The binder covered a largely hydrophobic surface of TrbC from Enterobacterales, formed by a methionine-rich helix and its neighbouring strands and loops, and reached across to a more charged helix near the target's N-terminus.

Target sequence: MRQNPLSADDARFIGELKQRQRENLQDKPTHGALYFVSFAIPQAGLKRMLTEARRYDIPATLRGMVNNDMKTTATAVMALVQDGSASGVAIDPTRFREYGITSVPSLVVYCEASHDVIRGNIHLKQALEKVVEKGECRDEAQQLLNKGEAR

Starting binder, a helical miniprotein of 90 residues: MNYQQKIELVLLLFAVVLDYDLDDKNMEDFGEYLKLVNSEDMADLVINKYDDEDVEKALSKYSRFLKRNDDEVIKKFFKILKKKYEEKNS

The predicted pose of the binder on its target:
Amino acid sequence: MRQNPLSADDARFIGELKQRQRENLQDKPTHGALYFVSFAIPQAGLKRMLTEARRYDIPATLRGMVNNDMKTTATAVMALVQDGSASGVAIDPTRFREYGITSVPSLVVYCEASHDVIRGNIHLKQALEKVVEKGECRDEAQQLLNKGEAR
Amino acid sequence: MNYQQKIELVLLLFAVVLDYDLDDKNMEDFGEYLKLVNSEDMADLVINKYDDEDVEKALSKYSRFLKRNDDEVIKKFFKILKKKYEEKNS
């Protein structure tokens, strides 16, 4: 259905989103992190995890439909969107395969030559701290911690 | 939901279209959510977000669905997305 002309804020949002998407396709960062979750996690826990990921600027990736049903899945996604929890979220099982993620939640911290995987239901701060202590990508994990703590 | 939230919702649901072999009921239901947003905006966002392989996969899935179903919303989005894909790759 065609809408009335967009507000200035909506038009700006669309333009900014297009630019961010284009930049992501052209530049693949050599360091960063990915956070893997699913709709199998109860809604309150999932919202907390996504809020934590945003605090640290870590993109979150969901896998799967809910009950193989579009309407049920859309209801779950809508709850995240309305809560403001969907920012930086993707549904992308390809990322799960890329890093061999078979359980959630999982954190991947990657750097130029390596990556670290932290599995388990622990707070994201604690997962990042484990990478700082024992990981190959400890400098990246420390930068992510510093960024989130400055907030 | 404001328009930005509608865009976020439909973008996330589009990823389901890419990653799952949806039956006709689920594709039709996706079409109902497409009504929440401007088709040109959504097609622009899809073209900017996904590589050519993913866009081609989505177009194939829409084409198959449209061979079996007369759905004006999906048909409109398919035509717009296909046009933008062809313009990008001309």

Nothing here was measured; the structures and outcomes were all computed. Each step was compared with the parent, meaning the best design up to that point, and all substitutions were in the binder.

## Step 1: Gln4 and Asn38

Arginine in place of Gln4, with aspartate in place of Asn38, neither helped nor hurt predicted binding. Arg4 lay against target Phe13 as the glutamine had. Asp38 drew closer to target Arg2, which also formed a salt bridge with binder Asp41. The extra charge pairing brought no evident benefit, and the starting design remained the parent.

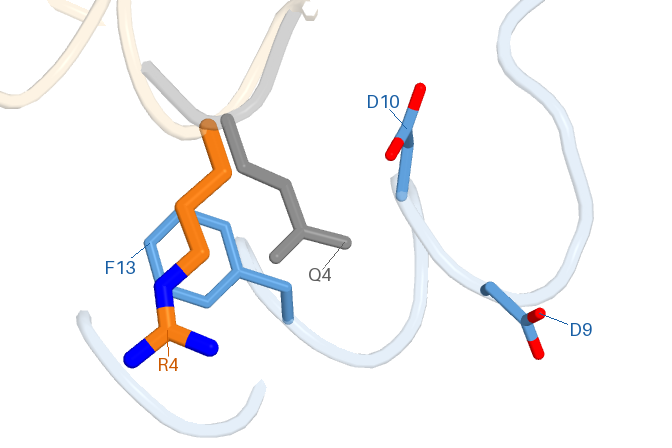
Arginine (orange) in place of Gln4 (gray), with target Asp9, Asp10 and Phe13 (blue). Only one of the repeated predictions is pictured each time, with dashes for its possible hydrogen bonds; only those that persist from model to model count as bonds in the text.

## Step 2: Asn48

The computed outcome for tryptophan in place of Asn48 was a wash. The asparagine, on the binder's third helix, had only grazed the target, whereas the indole rested on target Arg22 and Leu25. Elsewhere, binder Leu12 lost target Ala90 and binder Asn26 lost target Asp69, which may have offset the added contact.

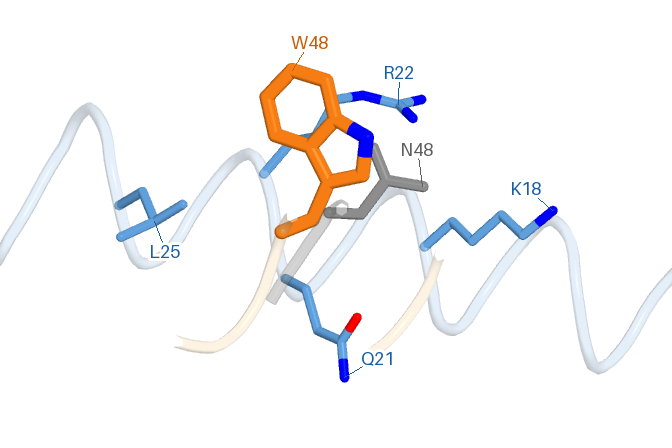
Tryptophan in place of Asn48, with target Lys18, Gln21, Arg22 and Leu25.

## Step 3: Leu12

With lysine in place of Leu12, the modelled grip neither tightened nor loosened. The leucine, on the first helix, had sat among target Val77, Val89, Ala90 and Ile91. Lysine kept the Val77 contact and hydrogen-bonded to the target backbone at Ala86 and Val89, plausibly compensating for the hydrophobic contact it gave up.

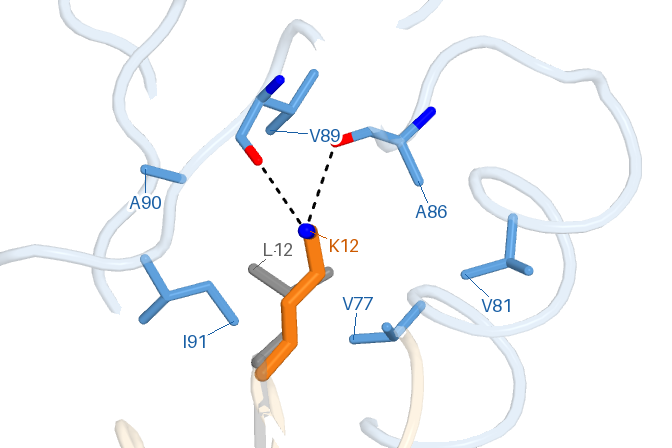
Lysine in place of Leu12, with target Val77, Ala86, Val89 and Ile91.

## Step 4: Tyr20 and Lys88

Glutamate in place of Tyr20, with arginine in place of Lys88, helped predicted binding. In the loop after the first helix, Glu20 still touched target Gly64 and Met65, though it kept a backbone hydrogen bond only to Gly64. Arg88, on the fifth helix, brushed target Leu25, where the lysine had made no steady contact.

Farther away, binder Gln4 gained a hydrogen bond to target Asp10 and binder Asp41 a salt bridge to target Arg2, while some hydrophobic contact with target Ile14 and Met70 disappeared. These changes did not clearly explain the gain, and neither substitution was tested alone. Both were carried forward.

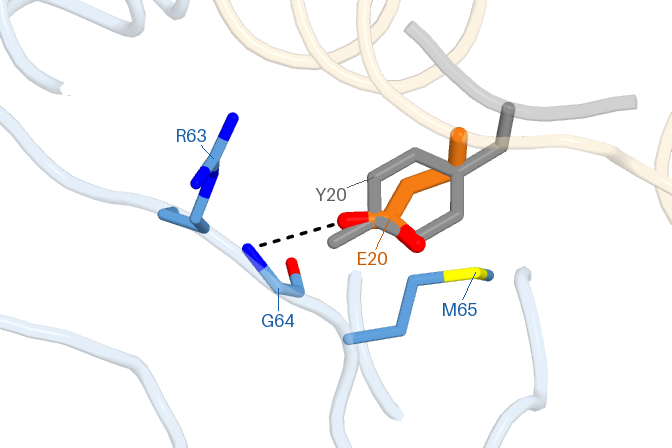
Glutamate in place of Tyr20, with target Arg63, Gly64 and Met65.

## Step 5: Asp29 and Tyr50

Against the new parent, tyrosine in place of Asp29 with aspartate in place of Tyr50 was a large predicted loss. Tyr29, on the second helix, kept contact with target Met70 and Lys71 and removed a negative charge beside target Asp69. Asp50 gave up the tyrosine's faint contacts with target Leu25 and Ile91. The binder shifted, separating its Glu20 from target Gly64 and breaking the salt bridge from its Lys25 to target Asp69. Either substitution could have been responsible.

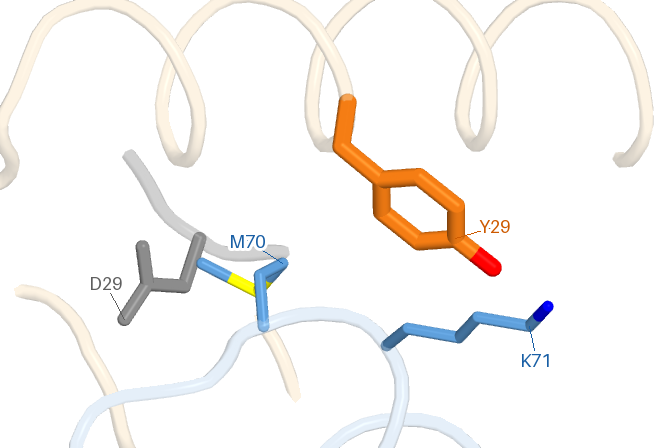
Tyrosine in place of Asp29, with target Met70 and Lys71 and the parent laid onto the new pose.

## Step 6: Glu20 and Asp44

With tyrosine in place of Glu20 and glutamate in place of Asp44, the modelled grip tightened. The restored tyrosine hydrogen-bonded to the target backbone at Arg63 and Gly64 and reached target Pro93. Glu44 preserved the aspartate's salt bridge to target Lys18. Binder Val16 gained contact with target Met70 and Ile91, although binder Asp19 lost a salt bridge to target Arg63 and ended up near target Asp92.

Closer packing may have contributed, but tyrosine could not take the credit, since its removal had also been part of a gain. The new parent carried Tyr20, Glu44 and Arg88.

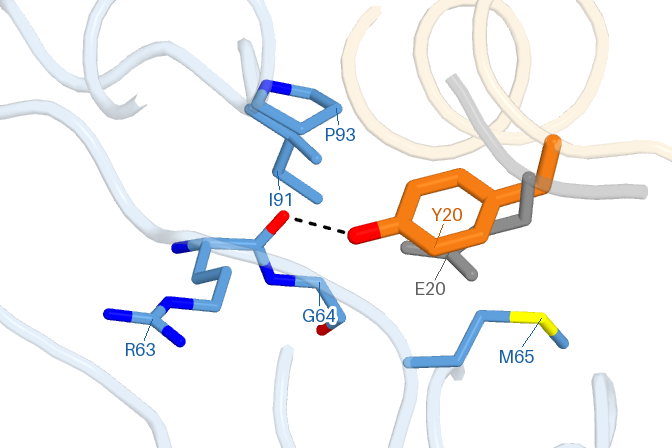
Tyrosine in place of Glu20, with target Arg63, Gly64, Met65 and Pro93.

## Step 7: Lys49

Asparagine in place of Lys49 hurt predicted binding badly. Both side chains touched target Gln21 from the third helix, so the local contacts did not explain so large an effect. Among mixed changes elsewhere, binder Gln4 lost its hydrogen bonds to target Asp9 and Asp10, and binder Leu12 lost target Val89. The longer lysine may have helped to seat the binder.

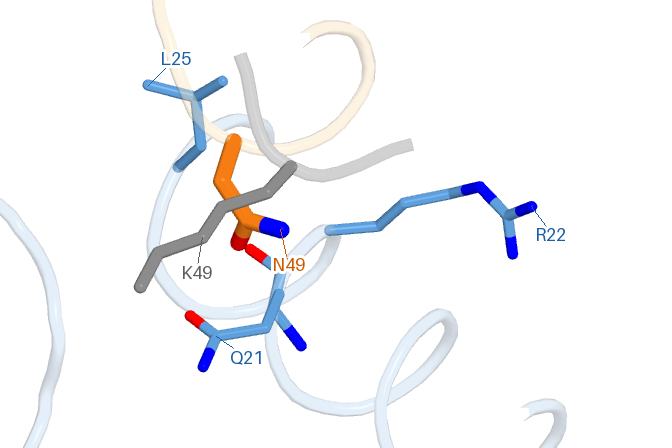
Asparagine in place of Lys49, with target Gln21, Arg22 and Leu25.

## Step 8: Glu8

The computed outcome for asparagine in place of Glu8 was a loss. From the first helix, glutamate had spanned target Phe13 and Val81, while the shorter asparagine reached only Val81. Binder Leu12 and Val16 also lost contact with target Ala90 and Ile91, respectively. Side-chain reach seemed to matter here.

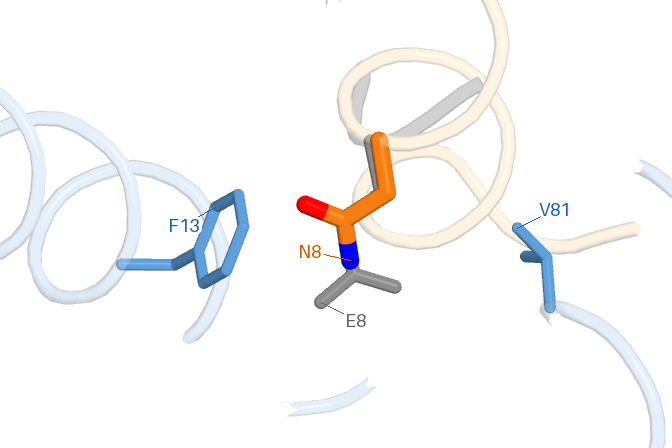
Asparagine in place of Glu8, with target Phe13 and Val81.

## Step 9: Leu45

With tyrosine in place of Leu45, the modelled grip loosened sharply. Leucine had fitted against target Leu17 and Lys18, but tyrosine found no lasting contact. Binder Leu12 lost target Val89 and Ala90, and a new salt bridge joined binder Asp54 to target Arg97. The ring was probably too bulky for the site and displaced the binder.

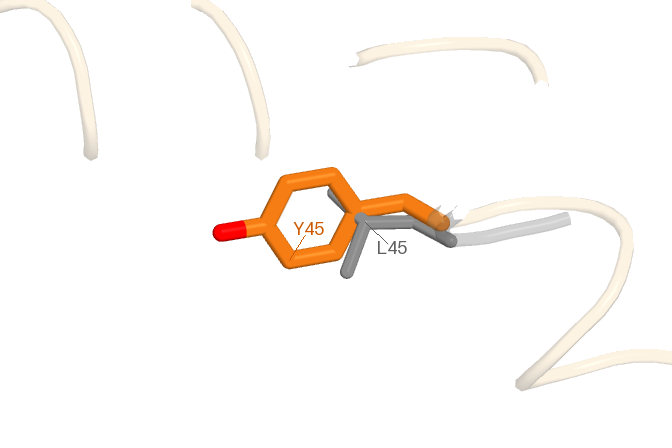
Tyrosine in place of Leu45, with the parent laid onto the new pose and no target residue drawn.

## Step 10: Asp19

Tyrosine in place of Asp19 helped predicted binding. At the end of the first helix, the aspartate had touched target Pro93 while sitting close to the like charge of target Asp92. Tyrosine lay along target Asp92, Pro93 and Thr94, with no contact changes elsewhere. Relief of repulsion and the ring's broader surface were both likely reasons. This variant became the parent.

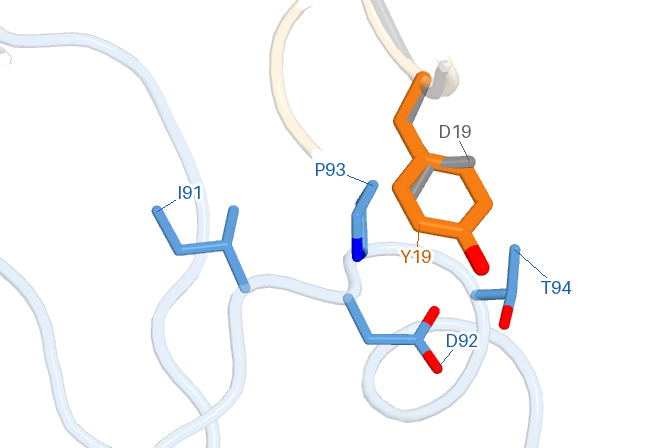
Tyrosine in place of Asp19, with target Ile91, Asp92, Pro93 and Thr94.

## Step 11: Leu9 and Leu12

Lysine in place of Leu9, with isoleucine in place of Leu12, was a large predicted loss against that parent. Lys9 kept the leucine's contacts with target Val77 and Met78 and added Ala74, but put a charge on this nonpolar helix face. Ile12 held target Val77 and Ile91 while losing Val89 and Ala90.

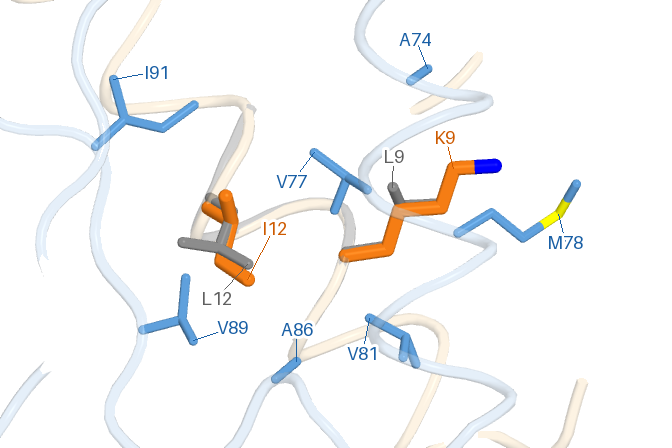
Lysine in place of Leu9 and isoleucine in place of Leu12, with target Ala74, Val77, Met78 and Ile91.

## Step 12: Leu12

With only isoleucine in place of Leu12, the modelled grip was about unchanged. The same contacts with target Val89 and Ala90 disappeared, at no apparent cost. That pointed to Lys9 as the main cause of the previous loss, probably because its charge was poorly accommodated among hydrophobic residues.

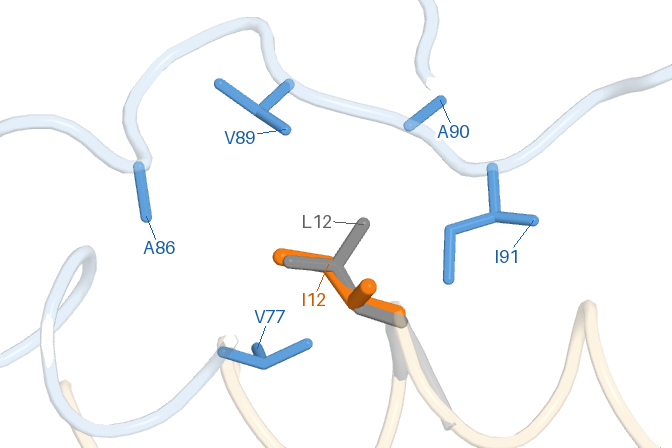
Isoleucine in place of Leu12, with target Val77, Val89, Ala90 and Ile91.

## Step 13: Leu45 and Lys49

Proline in place of Leu45, with glutamate in place of Lys49, severely hurt predicted binding. The parent's residues had met target Leu17, Lys18 and Gln21, but the variant could not be placed reliably, so its contacts were unknown. Proline may have disrupted the third helix, and the charge reversal may also have contributed.

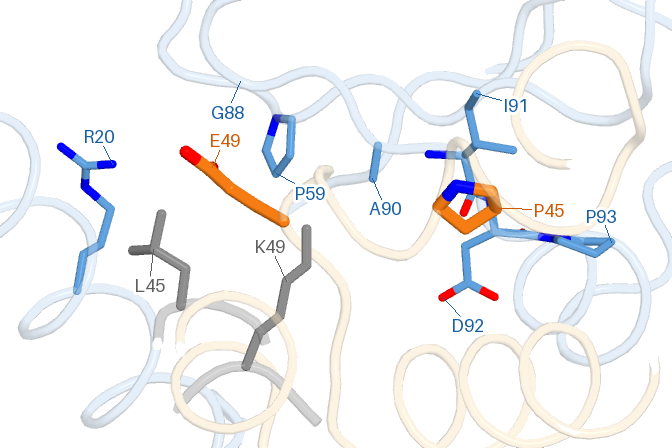
Proline in place of Leu45 and glutamate in place of Lys49, laid onto the parent's pose, with target residues including Arg20, Pro59 and Ile91.

## Step 14: Leu22 and Asn48

The computed outcome for valine in place of Leu22 and alanine in place of Asn48 was a wash. The smaller loop residue still touched target Met65. Ala48 stayed against target Lys18 but could not keep the asparagine's hydrogen bond to target Arg22, suggesting that this bond was dispensable.

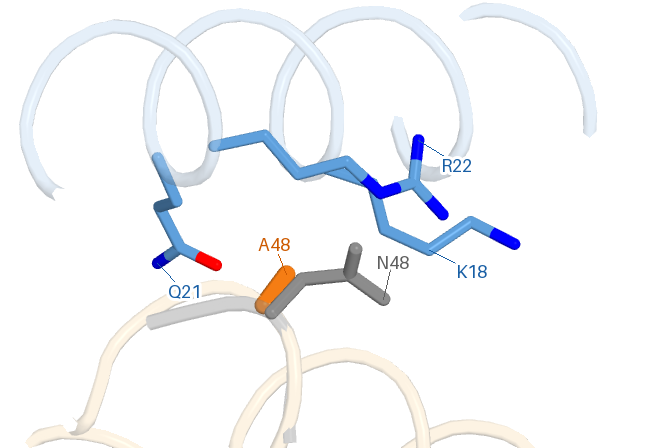
Alanine in place of Asn48, with target Lys18, Gln21 and Arg22.

## Step 15: Leu13 and Val17

With tryptophan in place of Leu13 and tyrosine in place of Val17, the modelled grip loosened greatly. Trp13 met target Met70 and Ala74 as leucine had, while Tyr17 lost the valine's marginal contact with Met70. Binder Glu8 and Leu9 came away from target Val81 and Val77, respectively, as if the added bulk had propped up the first helix.

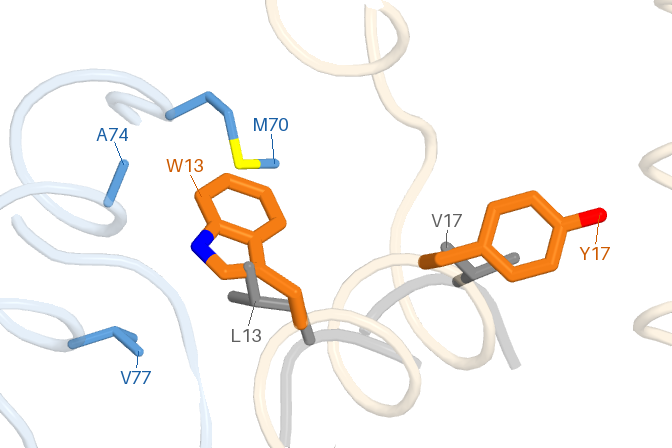
Tryptophan in place of Leu13 and tyrosine in place of Val17, with target Met70, Ala74 and Val77.

## Step 16: Glu8 and Leu9

Leucine in place of Glu8, with methionine in place of Leu9, neither helped nor hurt predicted binding. Met9 covered target Val77 and Met78 without introducing a charge. Leu8 kept target Phe13 and lost Val81, the reverse of asparagine in step 8. Reaching Phe13 may therefore have mattered more than being acidic.

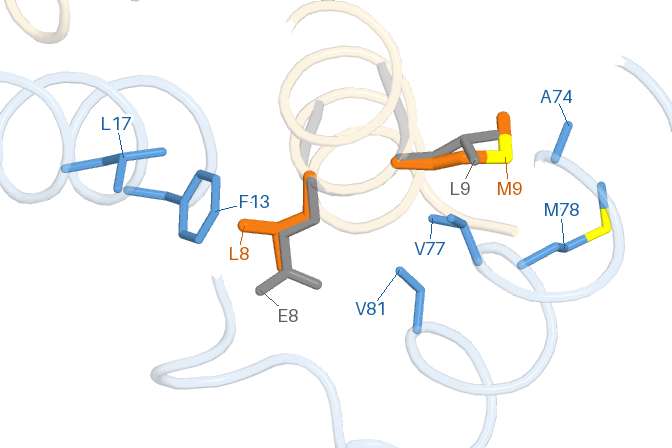
Leucine in place of Glu8 and methionine in place of Leu9, with target Phe13, Val77, Met78 and Val81.

## Step 17: Leu13

Compared with the parent, tyrosine in place of Leu13 was a large predicted loss. The ring still touched target Met70 and Ala74, but binder Glu8 again lost target Val81, and binder Asp29 lost target Met70. Together with step 15, this suggested a space that fitted leucine and was too tight for a large aromatic side chain.

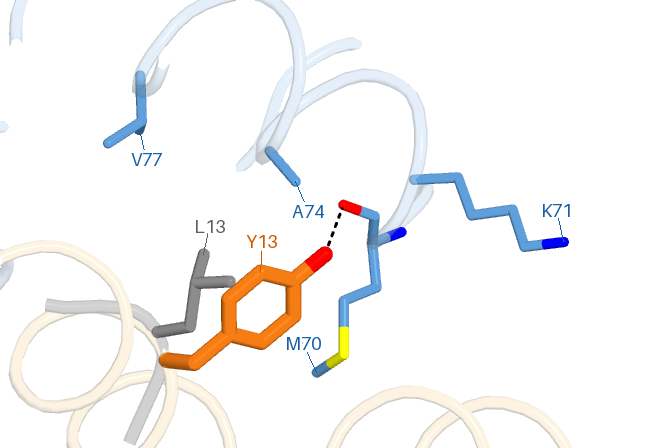
Tyrosine in place of Leu13, with target Met70, Lys71, Ala74 and Val77.

## Step 18: Asn48 and Asp51

With alanine in place of Asn48 and glycine in place of Asp51, the modelled grip neither tightened nor loosened. Ala48 again kept target Lys18 and gave up the hydrogen bond to Arg22. Position 51, in the following loop, only skimmed target Leu25 before and after, consistent with a minor role.

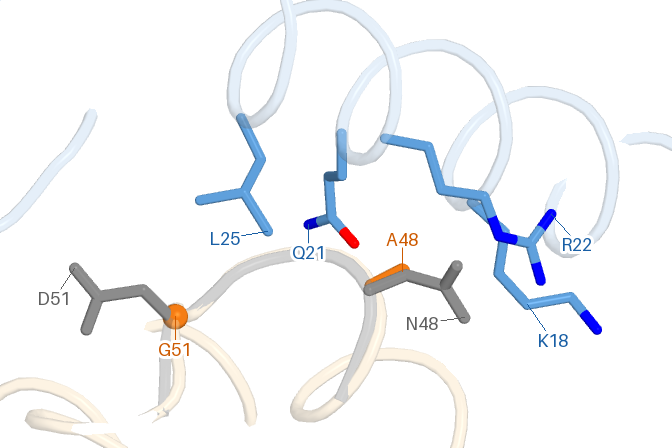
Alanine in place of Asn48 and glycine in place of Asp51, with target Lys18, Gln21, Arg22 and Leu25.

## The resulting design

The best design came from step 10 and was predicted to bind far better than the start. It carried tyrosine in place of Asp19, glutamate in place of Asp44 and arginine in place of Lys88.

Its sequence: MNYQQKIELVLLLFAVVLYYDLDDKNMEDFGEYLKLVNSEDMAELVINKYDDEDVEKALSKYSRFLKRNDDEVIKKFFKILKKKYEERNS

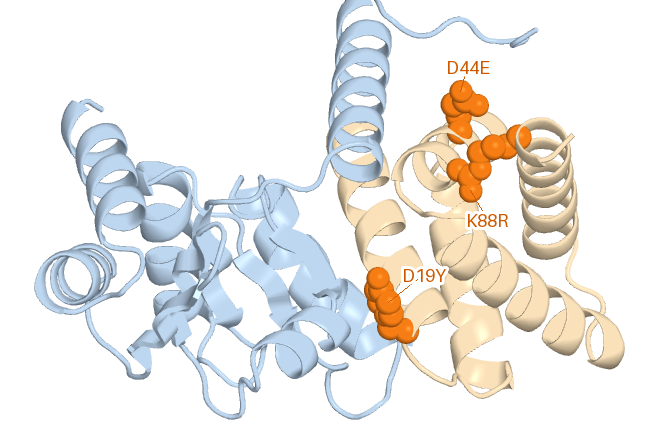
The whole complex, with the target pale blue, the binder pale orange and side chains that differ from the start as orange spheres.

## What this target wants from a binder

The predictions favored a first helix with aliphatic side chains at binder positions 9, 12, 13 and 16, facing target Met70, Ala74, Val77, Met78 and Ile91. Position 12 was forgiving, accepting isoleucine or even a lysine that bonded to the target backbone, and position 9 accepted methionine. Position 8 did best with a side chain able to reach target Phe13. The clearest single gain came from tyrosine at position 19, over target Asp92 to Thr94, beside a residue at position 20 that hydrogen-bonded to the backbone of target Gly64.

On the binder's third helix, the predictions favored keeping Leu45 and Lys49, while an acidic residue at position 44 paired with target Lys18 and position 48 tolerated both small and large side chains. They argued against lysine at position 9, large aromatics at 13 or 45, asparagine at 8 or 49, and aspartate at 19 beside target Asp92. Tyr29 with Asp50 and Pro45 with Glu49 were also binder combinations to avoid, though their individual effects were not separated.